# Nanobody design against a cupin domain protein

The target was the (S)-ureidoglycine aminohydrolase cupin domain-containing protein from Pseudomonadota.

Target sequence: MSQIKIEHNPSEERLQELGVSGWEIWEKEVSKFPIDFDETECAYVLDGEILVTPAGGEPVRILPGDLVVFPAGLDSQWEVVKPLRKHYSYDFPDGI

Starting nanobody, numbered sequentially along the chain: QVQLQESGGGLVQAGGSLRLSCAASGSISSRAHMTWYRQAPGKQREWVATMNLKGRKLYASSVEGRFTLSRDNAKNTVYLQMNSLKPEDTAVYYCNLMQRYVEYWGQGTQVTVSS

Predicted complex (target, then binder):
Amino acid sequence: MSQIKIEHNPSEERLQELGVSGWEIWEKEVSKFPIDFDETECAYVLDGEILVTPAGGEPVRILPGDLVVFPAGLDSQWEVVKPLRKHYSYDFPDGI
Amino acid sequence: QVQLQESGGGLVQAGGSLRLSCAASGSISSRAHMTWYRQAPGKQREWVATMNLKGRKLYASSVEGRFTLSRDNAKNTVYLQMNSLKPEDTAVYYCNLMQRYVEYWGQGTQVTVSS
Repeated sequence: MSQIKIEHNPSEERLQELGVSGWEIWEKEVSKFPIDFDETECAYVLDGEILVTPAGGEPVRILPGDLVVFPAGLDSQWEVVKPLRKHYSYDFPDGI
Repeated sequence: QVQLQESGGGLVQAGGSLRLSCAASGSISSRAHMTWYRQAPGKQREWVATMNLKGRKLYASSVEGRFTLSRDNAKNTVYLQMNSLKPEDTAVYYCNLMQRYVEYWGQGTQVTVSS
């Protein structure tokens, strides 16, 4: 079952333990487009707002301070509502 | 580095057809999305169509049924067949390739649809 997992506002200690500050950063302007995931990604939103709609599912709103897991196999439509800046990694610790 | 080259734009009357090409060169991973965007003067760039490496094709509602993606893997080229063109399809069309959030853009090709 391909579900997006969200942890809202994890502590700075948790982010440090996960190594989030060392993950890559992606920025994206207001836009709409699909993203299909063939491997699991963890992301941490620094700024902006997105709506991510899984194929056949309901939109999920993601905001600054959200630690998010996009599972492998997820096909999704993205709407960047406010300009996005996020960390992302495909090689992140267990326990998310 | 990935480099993208669009071609196939031009002037066409409403109801006509054009075929855009986007040729990619350089290091292409199996996890790339190839996307067409378009931007009319004074408007935000809008998503048109995307093909992933599994061959899944997705279209904006404004073009679905009129535009068709196809791919030639031997040439690393994605095509956008545009049929039943309307004046509102007038825009610069940009090819985009995204590999693990690293995006590459072509320079754009102008499509002009006269009424």

All structures and effects on binding described here were computed, not measured in experiments.

## Candidate 1: E103D

With E103D in place, predicted binding was weaker than for the starting design, the first incumbent. In CDR3, E103 had formed a hydrogen bond to target W26 and a salt bridge with target K28. The mutant could not be placed reliably on the target. Aspartate keeps the charge but is one methylene shorter, so reach probably mattered.

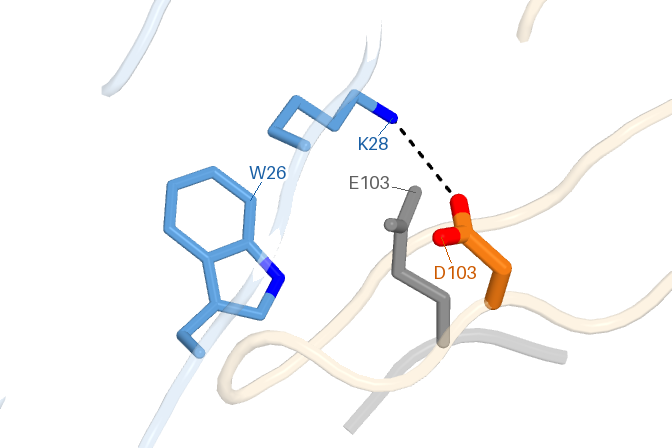
E103D beside target W26 and K28, with the old side chain in gray, the new one in orange and target residues in blue. Throughout, dashed lines are the polar contacts of just the one model drawn; the text counts only contacts that most of the models share.

## Candidate 2: R31G and R56Y

Engineered into the incumbent, R31G and R56Y greatly loosened predicted binding. R31 in CDR1 had rested against target D38, while R56 in CDR2 had paired with target D36 and D75. No dependable binding geometry emerged. Two positive charges had been removed opposite acidic residues, but neither mutation could be blamed individually.

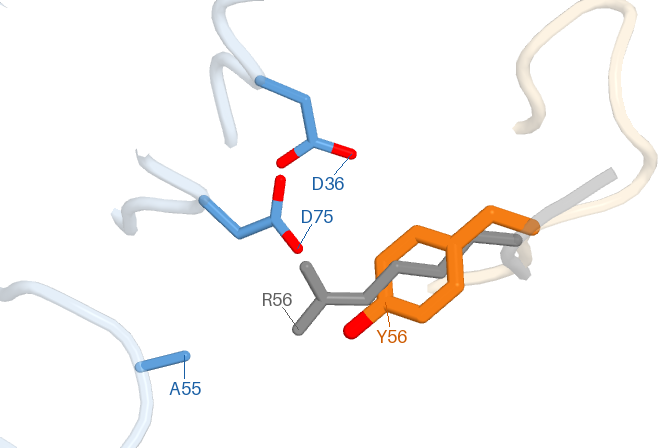
R56Y with target D36, A55 and D75, the variant overlaid on the earlier design's pose.

## Candidate 3: R100Q

R100Q seemed to hurt binding in the model. R100 in CDR3 had formed a salt bridge with target E39, leaned on Y90 and made a backbone hydrogen bond to Y88. Neutral glutamine only grazed Y88. The damage appeared to spread, as binder H33 and M98 both lost their packing against target I35.

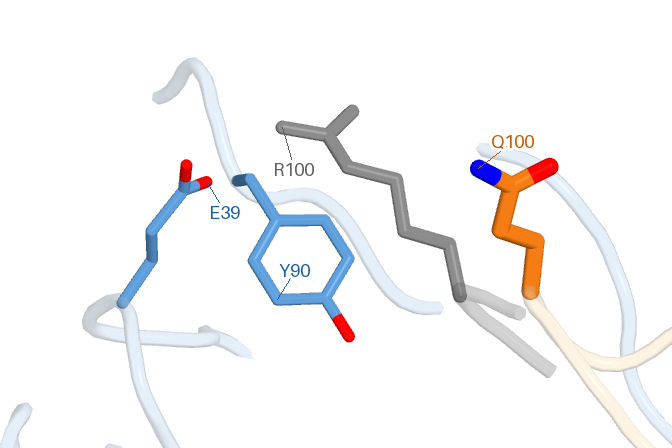
R100Q with target E39 and Y90.

## Candidate 4: H33F and M98F

Following H33F and M98F, predicted binding was reduced. H33 in CDR1 had contacted target I35 and D36, hydrogen-bonding to the D36 backbone, and M98 in CDR3 had lain against target W26 and I35. The variant's position on the target was uncertain. Two phenyl rings may have crowded the area around I35, though their effects were not separated.

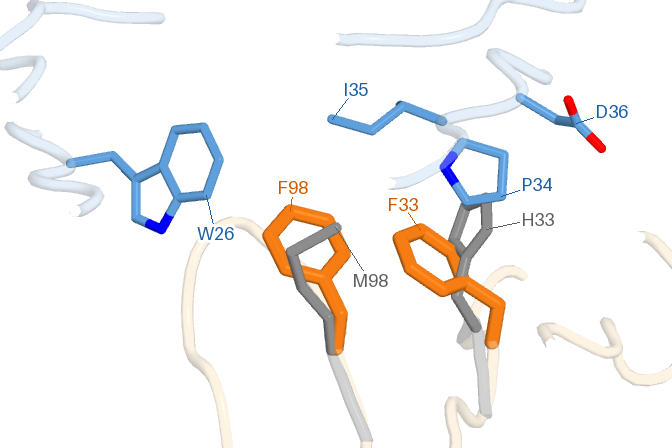
H33F and M98F with target W26, P34, I35 and D36, the variant overlaid on the earlier design's pose.

## Candidate 5: R100N

With R100N in place, computed binding was weaker than for the incumbent. Like glutamine, asparagine gave up the contacts with target E39 and Y90 and only brushed Y88. Binder Y101 also came away from target I35. Both amides suggested that this pose favored a long, positive side chain at position 100.

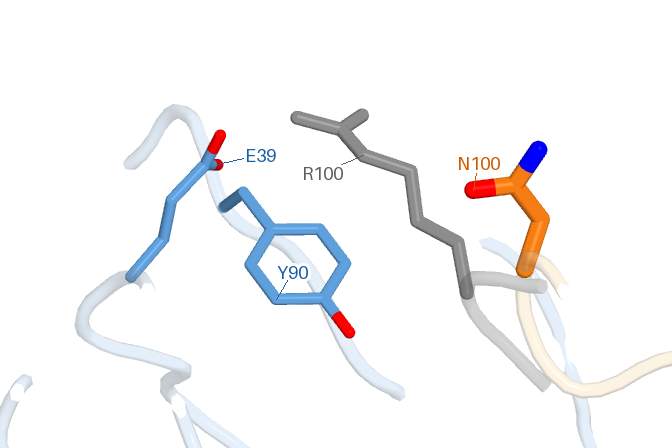
R100N with target E39 and Y90.

## Candidate 6: R56L and R100K

Engineered together, R56L and R100K tightened predicted binding, and this candidate became the incumbent. L56 traded the salt bridges with target D36 and D75 for packing on P34, whose nonpolar ring suits leucine. K100 kept the salt bridge to target E39, though not arginine's contacts with Y88 and Y90.

The pose also shifted. Binder H33 moved off target I35 and the D36 backbone onto F33 and P34, framework W47 left target P34, and framework Y37 gained a hydrogen bond to target K28. The improvement could not be assigned to either mutation alone.

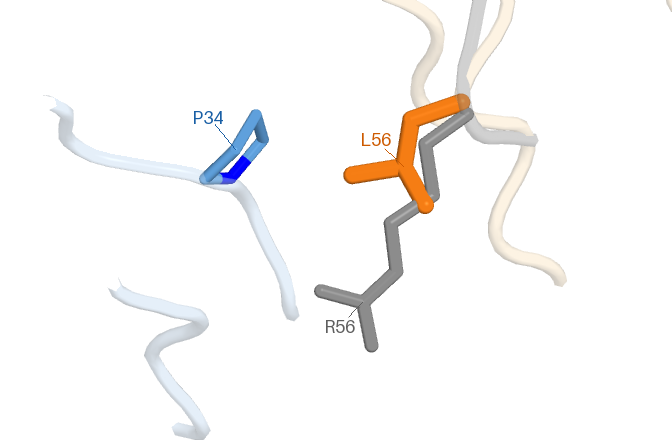
R56L beside target P34, with the old binder overlaid on the new pose.

## Candidate 7: L56F and Y101H

L56F with Y101H seemed to hurt modelled binding badly. F56 stayed on target P34 and added Q77. In CDR3, Y101 had packed against target W26, I35, E41, K86 and Y88, with hydrogen bonds to E41 and K86. Histidine retained W26, Y88 and the bond to K86 and picked up Y90, but lost I35 and E41. The smaller ring probably filled this site less well, although L56F may have contributed.

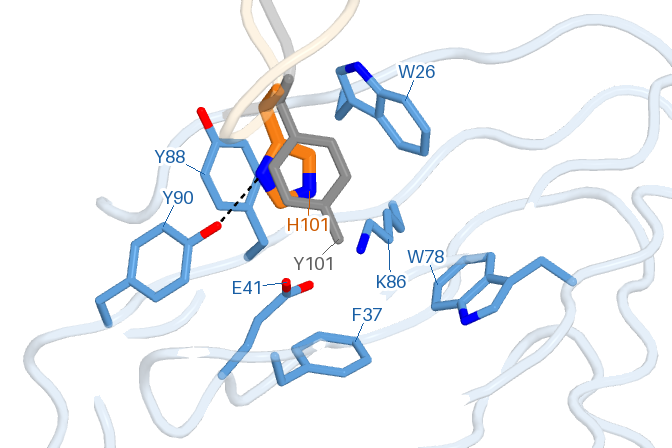
Y101H among target residues including W26, E41, K86, Y88 and Y90.

## Candidate 8: Y101I and E103K

Following Y101I and E103K, predicted binding was sharply reduced, and no trustworthy complex was obtained. Isoleucine lacked the ring and hydroxyl with which Y101 had engaged target W26, Y88, E41 and K86. Lysine put a positive charge where E103 had paired with target K28. Either change might have been enough, and any relief of repulsion between E103 and target E29 evidently did not compensate.

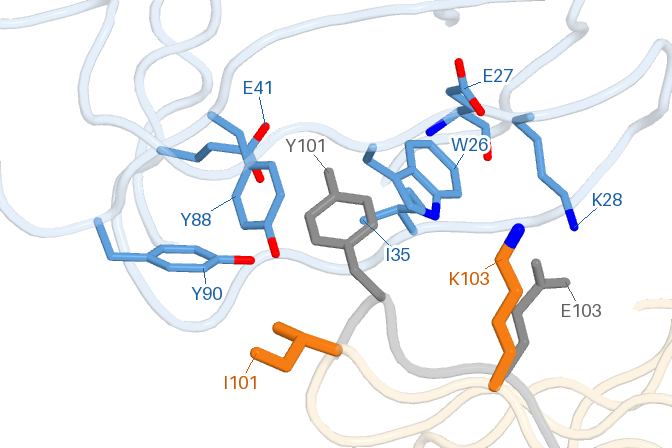
Y101I and E103K with target residues including W26, K28, E41 and Y88, the variant overlaid on the earlier design's pose.

## Candidate 9: H33W and L58Y

With H33W and L58Y in place, predicted binding was much weaker than for the incumbent. W33 added target I35 to histidine's contacts with F33 and P34. In CDR2, Y58 added target P34 to leucine's contacts with K32, F33 and Q77. Meanwhile, binder L56 lost P34 and Y101 lost I35, suggesting that the larger rings gained contact at their neighbors' expense.

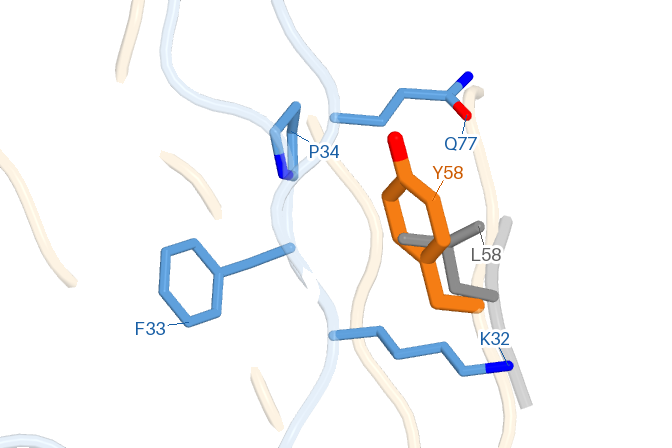
L58Y with target K32, F33, P34 and Q77.

## Candidate 10: H33V

Engineered into the incumbent, H33V tightened predicted binding and was carried forward. Histidine had touched target F33 and P34, whereas valine touched only P34, so added contact did not explain the gain. A compact, nonpolar side chain may simply have fitted better against the proline. That would agree with the losses in both candidates carrying a larger ring here, though each had a second mutation.

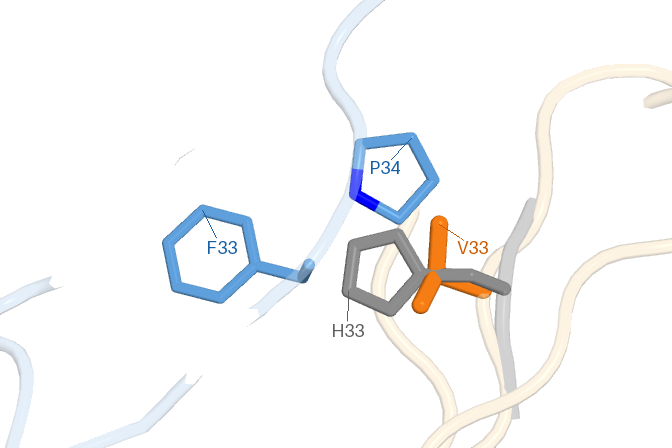
H33V with target F33 and P34.

## Candidate 11: G55P

G55P seemed to help binding in the model and joined the incumbent. Neither glycine nor proline at this CDR2 position made lasting contact with the target, but neighboring binder K54 gained a salt bridge with target D75. Proline restricts the backbone, so it may have held the loop in a useful shape.

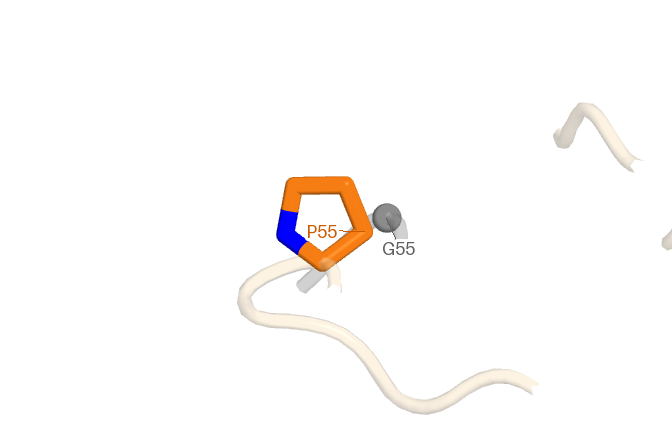
G55P, with no target residue near enough to be drawn.

## Candidate 12: R31E and N52Y

Following R31E and N52Y, computed binding was greatly reduced. R31 had packed against target D36 and D38, with a hydrogen bond to the D36 backbone and a salt bridge to D38. Glutamate replaced these with a like charge near D38, and binder K100 lost its pairing with target E39. In CDR2, Y52 kept asparagine's contact with target P34 and added packing and a hydrogen bond to D36. Repulsion at position 31 was the likelier culprit, but was not tested alone.

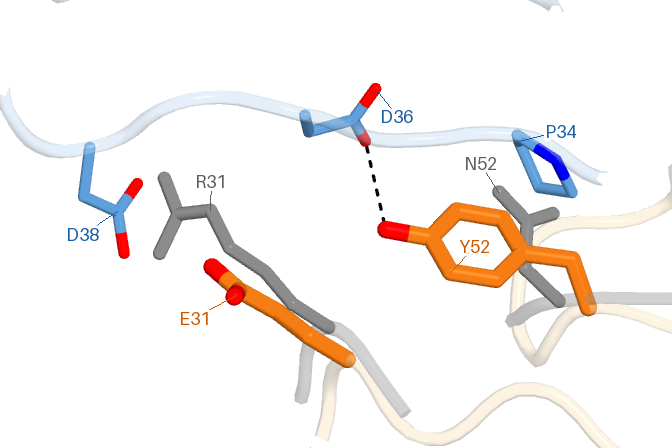
R31E and N52Y with target P34, D36 and D38.

## Candidate 13: R31K and N52D

With R31K and N52D in place, predicted binding was stronger, making this the new incumbent. K31 preserved the packing on target D36 and D38 and the salt bridge to D38, without the backbone hydrogen bond. D52 sat on target P34 as asparagine had. Binder K54 lost its salt bridge with target D75, and K100 lost those with target D38 and E39. The contacts therefore did not explain the gain, but they suggested that these bridges were dispensable by this stage.

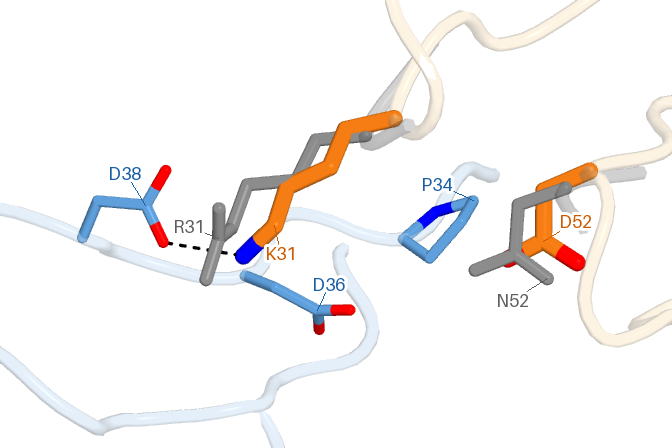
R31K and N52D with target P34, D36 and D38.

## Candidate 14: E103H

Engineered into the incumbent, E103H loosened predicted binding. Histidine lay against target K28 without replacing glutamate's salt bridge, and framework R45 lost its own bridge to target E29. Together with the aspartate and lysine variants, this suggested that position 103 needed both negative charge and length, despite the nearby E29.

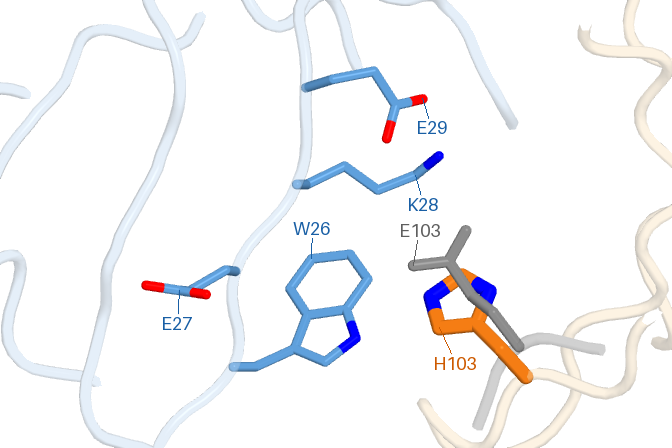
E103H with target W26, E27, K28 and E29.

## Candidate 15: L56Y

L56Y seemed to hurt modelled binding. Leucine had packed on target P34, whereas tyrosine left it and made only marginal contact with Q77. Binder L58 also lost its contact with Q77. All three candidates with an aromatic residue at position 56 had fallen behind, and this single mutation gave the clearest hint that leucine's smaller shape fitted better.

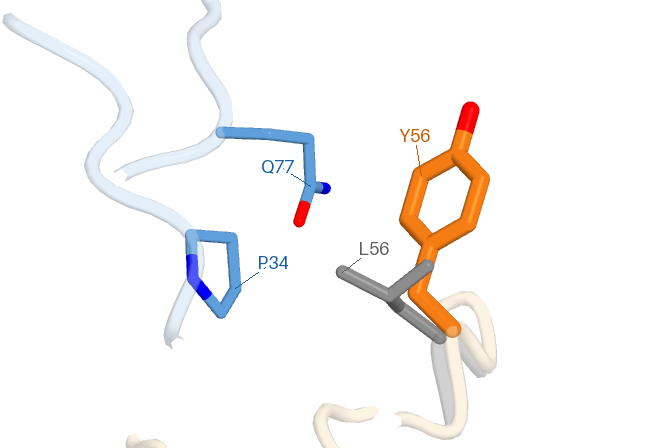
L56Y with target P34 and Q77.

## Candidate 16: L58S and M98D

Following L58S and M98D, predicted binding was greatly reduced. Serine barely reached target K32 and Q77 and lost leucine's contact with F33. D98 exchanged methionine's packing on target W26 and F33 for a salt bridge with K28. Binder Y37 lost its hydrogen bond to K28, and Y101 lost its backbone bond to W26 and its packing on I35. The new ion pair apparently could not repay these losses.

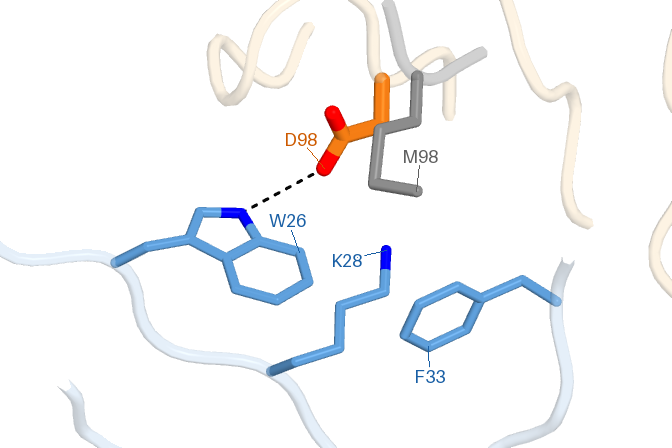
M98D with target W26, K28 and F33.

## Candidate 17: D52Q and M98R

With D52Q and M98R in place, computed binding was much weaker than for the incumbent. Q52 still rested on target P34. R98 packed on target W26 and I35 and hydrogen-bonded to the P34 backbone, but left F33 and brought positive charge close to K28. Binder Y101 again lost its backbone bond to W26, and K100 regaining its salt bridge to target E39 did not rescue the design. Charge of either sign seemed ill suited to position 98, though neither mutation was tested alone.

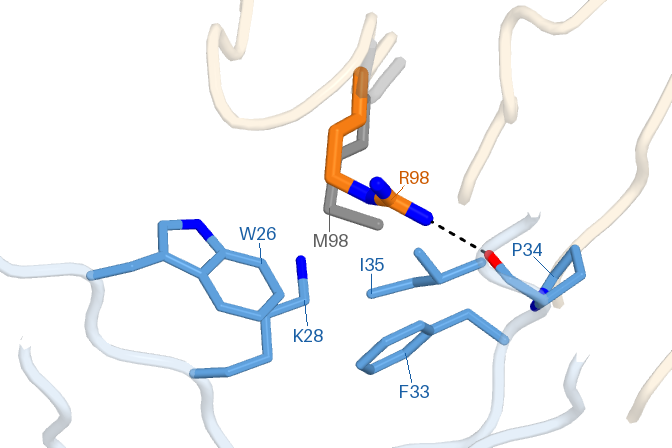
M98R with target W26, K28, F33, P34 and I35.

## The final incumbent

Candidate 13 was the best design overall, carrying R31K, H33V, N52D, G55P, R56L and R100K. It was predicted to bind far better than the starting nanobody, with a confidently modelled interface.

Final sequence: QVQLQESGGGLVQAGGSLRLSCAASGSISSKAVMTWYRQAPGKQREWVATMDLKPLKLYASSVEGRFTLSRDNAKNTVYLQMNSLKPEDTAVYYCNLMQKYVEYWGQGTQVTVSS

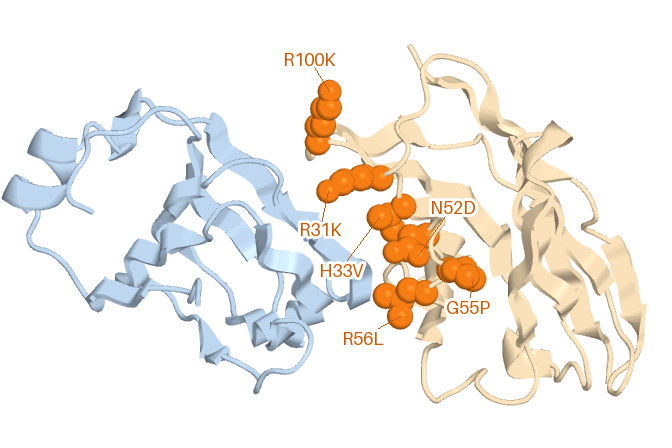
The final complex, with the target in pale blue, the binder in pale orange and side chains that differ from the start as orange spheres.

## What the predictions favored against this target

The predictions favored modestly sized side chains along the target strand containing K32, F33 and P34. Binder V33, D52 and L56 gathered on P34, L58 covered K32, F33 and Q77, and W47 and T50 also lay along the strand. Flexible, uncharged M98 spanned target W26 and F33. Proline was preferred to glycine at binder position 55, probably for loop shape.

Binder Y101 appeared to be the main anchor, packing among target W26, I35, E41 and Y88 and hydrogen-bonding to W26, E41 and K86. Around this core, the favored charges complemented the target's: binder K31 with D38, K54 with D36, R45 with E29 and E103 with K28, which binder Y37 also engaged. Neutral amides at position 100 were unfavorable in the starting pose, although K100 had no steady contact in the final one.

The predictions argued against shortening or neutralizing E103 and against tyrosine at position 56. On the less direct evidence of paired mutations, they also disfavored replacing Y101, a negative charge at 31, a charge or phenyl ring at 98, serine at 58, and larger rings at 33, 52 or 58. Extra contacts or salt bridges were no guarantee of better predicted binding, especially when they came at the cost of existing packing.